A phenylalanine on a target helix, flanked by leucine, isoleucine and lysine side chains, marks this site on RuvC, a crossover junction endodeoxyribonuclease from Paenibacillus. The binder is a 72-residue minibinder with three helices. Its structures and every effect on binding come from a predictive model and are plausible estimates, not measurements.

Target sequence, possibly a single domain of the protein: MEGAMTHFVGIDPSTKTGFVRIGLDGTVLVEKLITSEHTEDVKRLSDLVEQIVIELNHDDVICIESLSIASKGSFANQMCGLQYMLRSKILGMGMTYINAAPTQLKKFVTGHHQAKKEAFILPLFKNYGYENSDDNIRDAYGLAQIARSVRTGVFANKKQEEVVRKVLQSAKA

Starting binder: QRRLGAEGLTERERLRLLASDALDDARDEFLRRRGRNGRAADYDDYDYSEYIDEVVRNNPALRAFYERLQRR

Predicted complex (target, then binder):
């Protein structure tokens, strides 16, 4: 580390990939949805990965939402592929990442394992003053805040601390 | 936490305090409907979204916030 500012990146890999970068003080630096117009699946997934990694810096603390469910059909297979292509590319760049399960993201943001995407709106606004109309970007923002909490040890509440502790335990296994 | 007097607060700061109160109200309503203190253990198992939806639906400022965010 050469004294450069560390940023915290949340990535929710999907066909509409939410990507959020926040600074140490929580300032939002980047918010975007990453998509691809390719119709062939391997080209589309490769394009998504390339667009994501071009946004990354070596000093980033990165949190990626992991897969939620056993694969069913072609779409689930593609999302699994996207996840592992992205992980592989990040590691190949000499970088690392944190995984958070979908239920861990829900608990971090809302305090509860069971929550609809719209239930993120109020807690994100209360805890961080954050608002965004896109649920993919809201998910990525929550992931960026997980990354920030992992590095800083700053939590809005005990539920967030519990989530981060378990996320770090899983990384060691 | 209840707000008494809001002079000097921006509209956004007022709305964040309202959001905080609405989240507290949702928790209090859940505990009331489940009975006395013995239902606190069930708090983590309920569908939090249903109580949030009800509180937001009954609060015009939060309804307007949600509508603006999701549509406008």

Residues numbered above 100 belong to the target, and all others to the binder. Each mutant is made from, and compared with, the reference, meaning the best design so far.

What is R12N expected to do to binding?

Prediction: It weakens binding greatly, leaving no reliable model of the complex. In helix 1, R12 rests on the target's F125, hydrogen-bonds to the G129 backbone and forms a salt bridge with E131. Asparagine probably lacks the reach and charge to do all this. The reference stays.

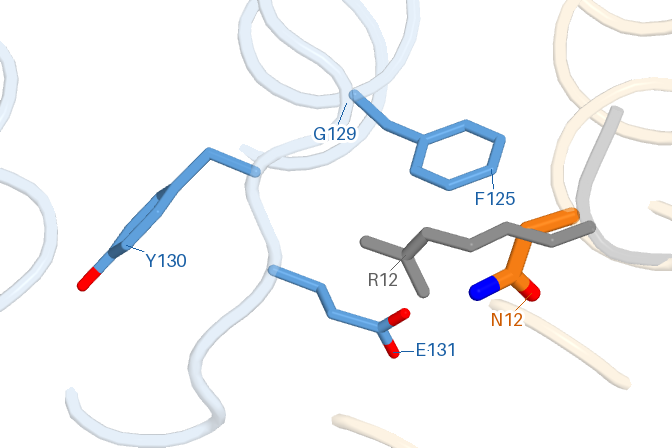
R12N beside target residues F125, G129, Y130 and E131, with the old side chain gray, the new one orange and the target blue. Each close-up shows one of several predicted models, with close polar atoms joined by dashes; the description keeps to bonds found in a majority of the models.

How does modelled binding shift, if at all, with L23E/S49E/F65L?

Prediction: It shifts sharply downward, with no dependable docking. L23 in helix 1 lies against L122 and K126, S49 in helix 2 bonds to the K116 backbone, and F65 in helix 3 covers I121, F125 and E131. Adding charge and removing a ring may spoil the nonpolar packing, but no single replacement can be blamed. None is kept.

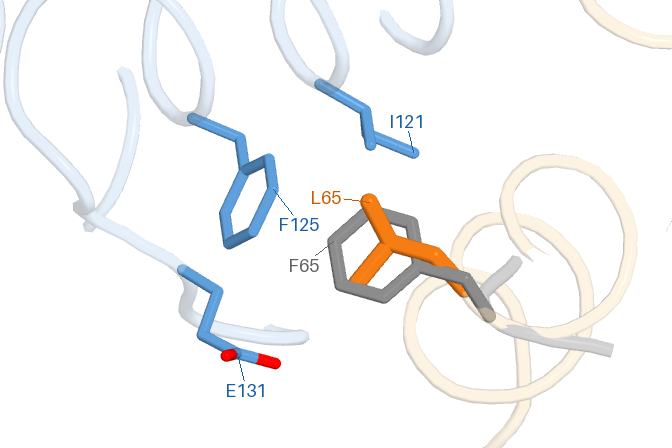
F65L with target residues I121, F125 and E131.

Is the interaction likely to be reinforced or undermined by R16Q/L23I/F65M?

Prediction: Severely undermined, and the binder's placement becomes uncertain. R16 in helix 1 bonds to the backbone of F125 and K126 and also touches Y128 and G129. Positions 23 and 65 stay nonpolar, so their shape may matter, although the simultaneous change at 16 obscures this. The reference is unchanged.

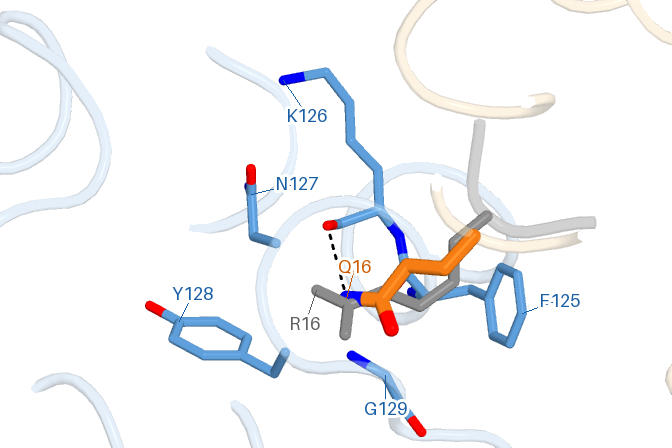
R16Q with the target's F125 through G129.

Going by predicted binding, would I welcome or regret S49D?

Prediction: Welcome it, since binding improves. Aspartate keeps serine's contact and backbone hydrogen bond with K116 and also touches A115. Elsewhere, D53 gains a salt bridge to K116, and R12 packs against E131. A negative charge plausibly suits this lysine's surroundings. This mutant becomes the reference.

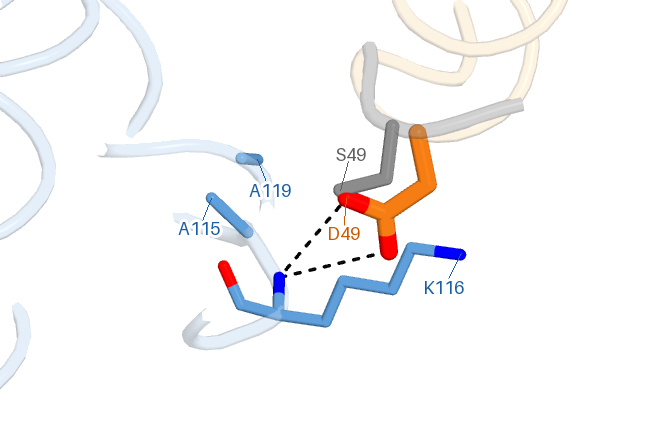
S49D with target residues A115, K116 and A119.

What's the model's verdict on E29R?

Prediction: Favourable, with stronger binding. Neither glutamate nor arginine at this helix 1 position makes lasting contact with the target, so the contacts offer no explanation. E29R joins S49D in the reference.

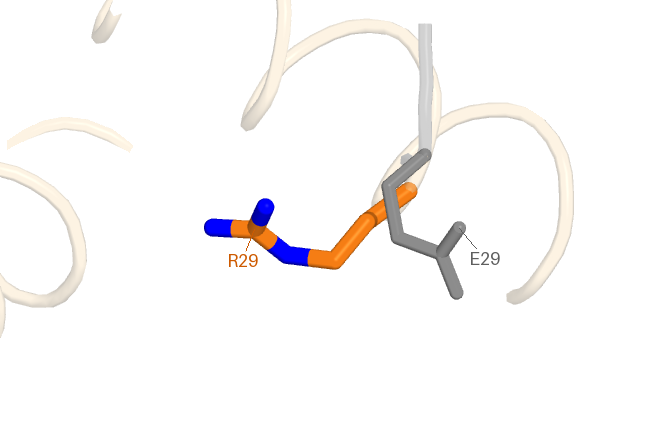
E29R, with no target residue near enough to be drawn.

If L23D/Y46F/F65Y were made, would you expect a stronger or weaker binder?

Prediction: Much weaker, with no trustworthy bound arrangement. Loop residue Y46, which lies against H112, loses its hydroxyl. Meanwhile a charge and a hydroxyl enter the largely nonpolar patch around L122, which L23 and F65 both touch. Burying polar groups could be costly, though the effects cannot be separated. All are discarded.

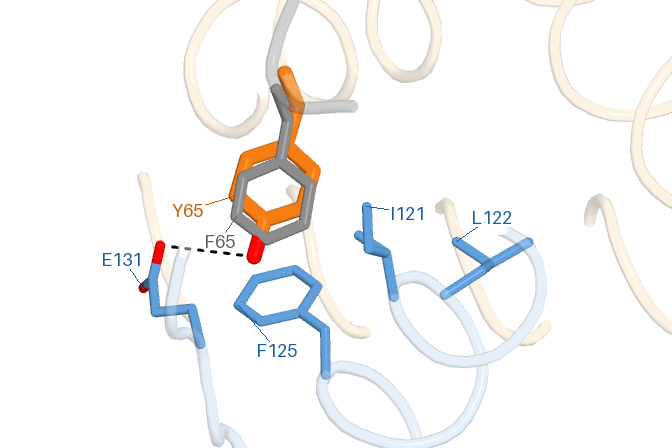
F65Y with target residues I121, L122, F125 and E131.

What does A19M do to predicted binding?

Prediction: It weakens binding substantially. A19 in helix 1 only grazes F125, whereas methionine presses against L122, F125 and K126. The backbones of D44 and Y46 gain hydrogen bonds to H112, but R16 stops packing on K126 and Y128. The larger side chain may crowd a snug fit despite adding contacts. Alanine stays.

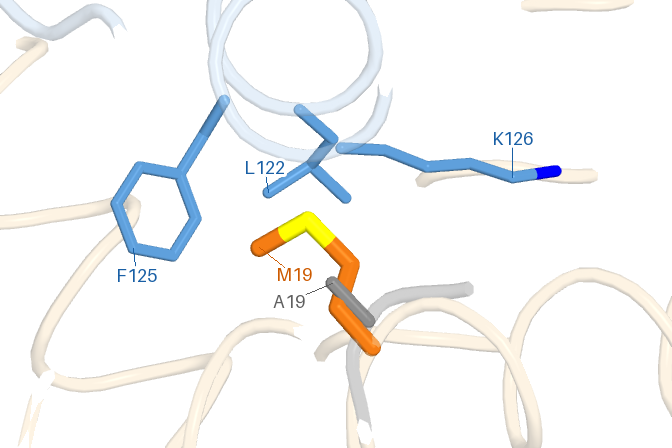
A19M with target residues L122, F125 and K126.

Which way, if any, does computed binding shift with R16E?

Prediction: Far downward. Arginine's hydrogen bonds to the backbone of F125, K126 and N127 disappear, and only packing on F125 remains. Glutamate's negative charge is probably ill suited to the backbone carbonyls at this helix end. The reference keeps R16.

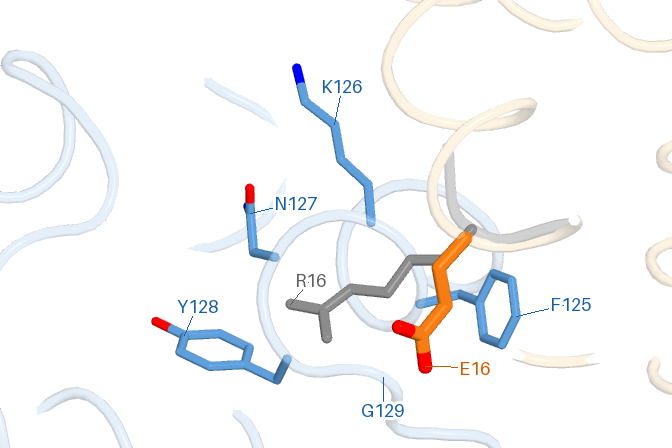
R16E with the target's F125 through G129.

Is L15M likely to reinforce the interaction or undermine it?

Prediction: It likely undermines it. Both side chains touch F125 from helix 1, so the contacts do not explain the loss. Branched leucine may simply fit the ring better than flexible methionine. L15 is retained.

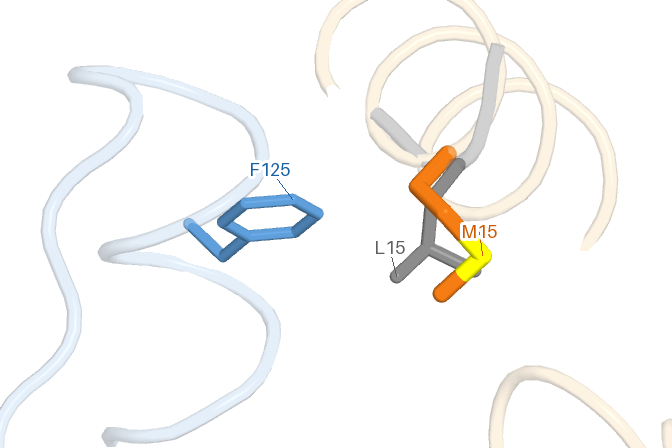
L15M with the target's F125.

In terms of expected binding, would I be glad or sorry to order Y46M/Y48I/L69M?

Prediction: Glad, as binding improves. M46 stays against H112. In helix 2, I48 keeps H112 and exchanges tyrosine's T110 and A119 contacts for A115. In helix 3, M69 keeps I121 and E131, trades S133 for N132, and bonds through its backbone to R138. Y43 gains a hydrogen bond to H112, while R68 loses its salt bridge to E131. Slimmer side chains may settle better around the histidine, but this mutant cannot apportion the credit. All three enter the reference.

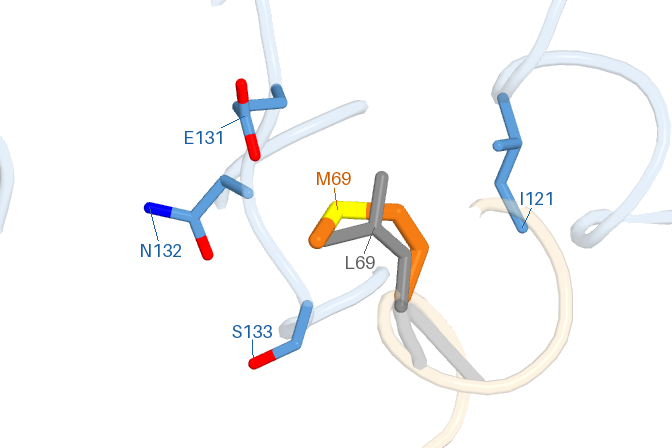
L69M with target residues I121, E131, N132 and S133.

What's the computed verdict on D49N?

Prediction: Unfavourable, with weaker binding. Asparagine retains the K116 contact and backbone bond but loses A115, and Y43 no longer hydrogen-bonds to H112. Since neutral serine and asparagine both trail aspartate, the charge probably helps. D49 stays.

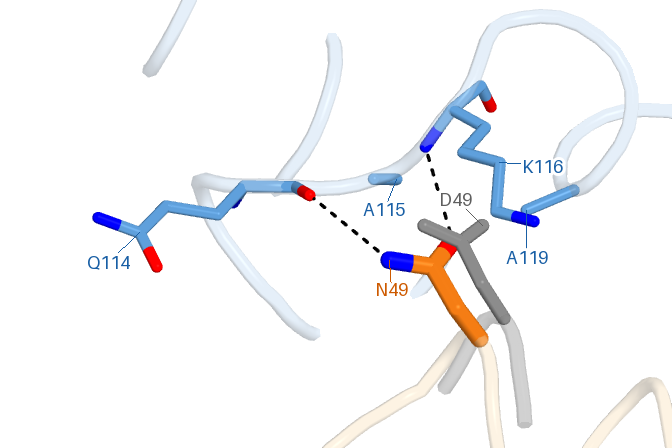
D49N with target residues Q114, A115, K116 and A119.

Would you expect I48D/F65I/M69L to give a stronger or weaker binder?

Prediction: Considerably weaker. D48 adds hydrogen bonds to T110 and H112, but I65 keeps only F125, giving up I121, L122 and E131, and L69 lacks the R138 bond. R68 regains its salt bridge, while R16 and D24 lose contacts with K126, and D49 loses A115. The new polar contacts apparently cannot offset these losses. The reference stands.

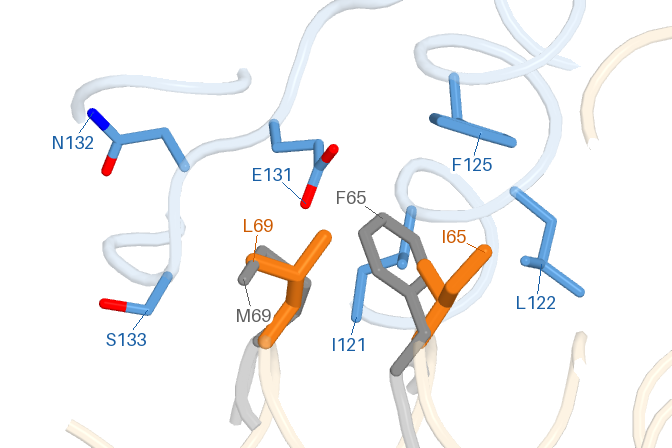
M69L and F65I with target residues I121, L122, F125, E131, N132 and S133.

What effect is R16L predicted to have on binding?

Prediction: Nothing notable; binding holds about steady. Like glutamate, leucine loses the backbone hydrogen bonds and touches only F125. Those bonds therefore seem dispensable when a nonpolar side chain meets the ring, and glutamate's penalty more likely comes from its charge. With no gain, R16 remains.

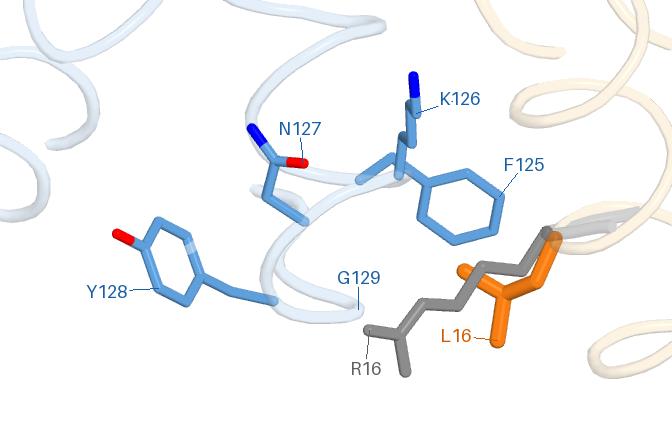
R16L with the target's F125 through G129.

How, if at all, does M46Y shift modelled binding?

Prediction: It shifts downward. Methionine's packing on H112 gives way to a hydrogen bond from the binder's backbone, and D44 adds another. However, Y43 loses both its packing and its hydrogen bond with H112. This isolated reversal suggests that methionine helps the loop seat Y43 against the histidine. M46 is kept.

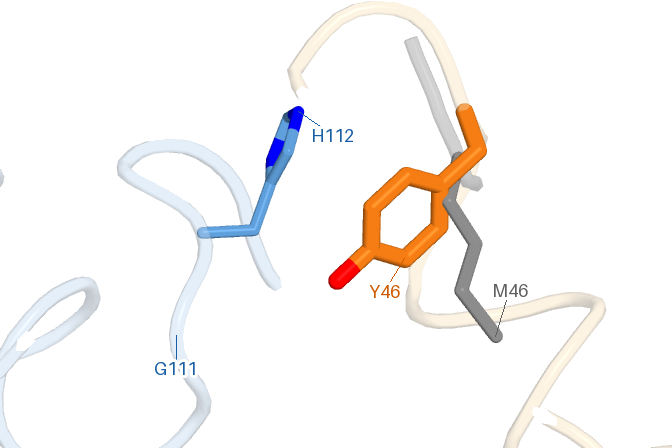
M46Y with target residues G111 and H112.

Is the interaction likely to be strengthened or weakened by M46Y/I48D/M69L?

Prediction: Greatly weakened. Y46 only brushes H112 and H113, D48 bonds to H112 but loses A115, and L69 regains S133 but lacks the R138 bond. D49 also loses A115, while the D44 backbone gains a bond to H113. The drop exceeds that for M46Y alone, implicating I48D, M69L or both. The reference is retained.

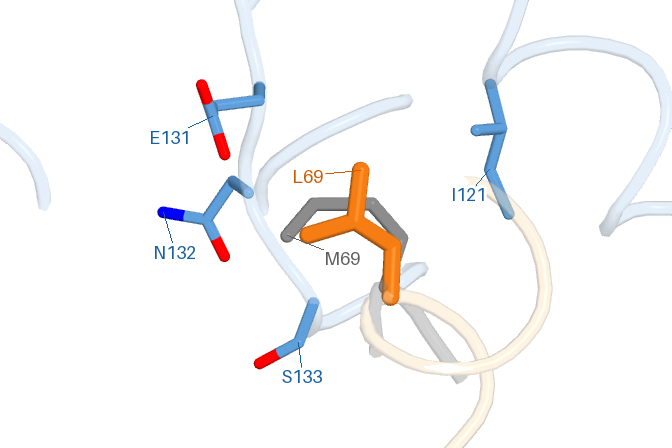
M69L with target residues I121, E131, N132 and S133.

The best design overall carries E29R/Y46M/Y48I/S49D/L69M. It is predicted to bind far better than the starting binder, and its interface is modelled with confidence.

Final binder: QRRLGAEGLTERERLRLLASDALDDARDRFLRRRGRNGRAADYDDMDIDEYIDEVVRNNPALRAFYERMQRR

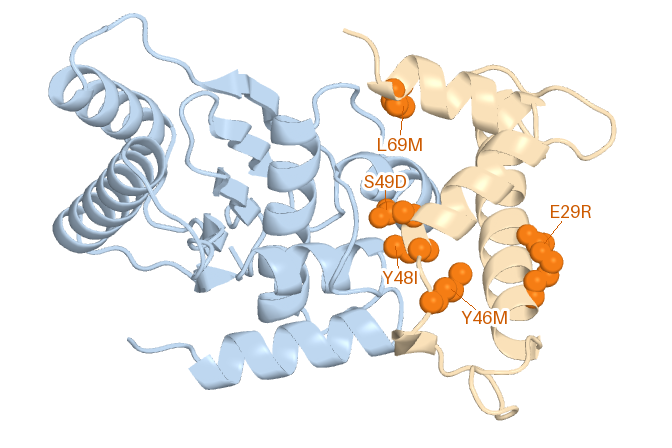
The whole final complex, with the target pale blue, the binder pale orange and the side chains that differ from the start as orange spheres.

The predictions favor a close nonpolar fit around the target's I121, L122 and F125, with leucine at binder position 15, a small alanine at 19, and arginine or leucine at 16. L23 and F65 appear worth keeping, though neither is tested alone. At the edges, they favor a long, positive R12 reaching E131 and a negative D49 beside K116. Around H112, they favor methionine at 46 alongside Y43, while I48 and, near I121 and E131, M69 are supported only in combination. Arginine is preferred at 29 for reasons the contacts do not reveal.

The predictions argue against a short, neutral residue at 12, methionine at 15, an acid at 16, bulk at 19 and asparagine at 49, and less directly against acids at 23 and 48. Extra contacts or hydrogen bonds do not ensure better predicted binding, especially when neighbouring residues lose their packing.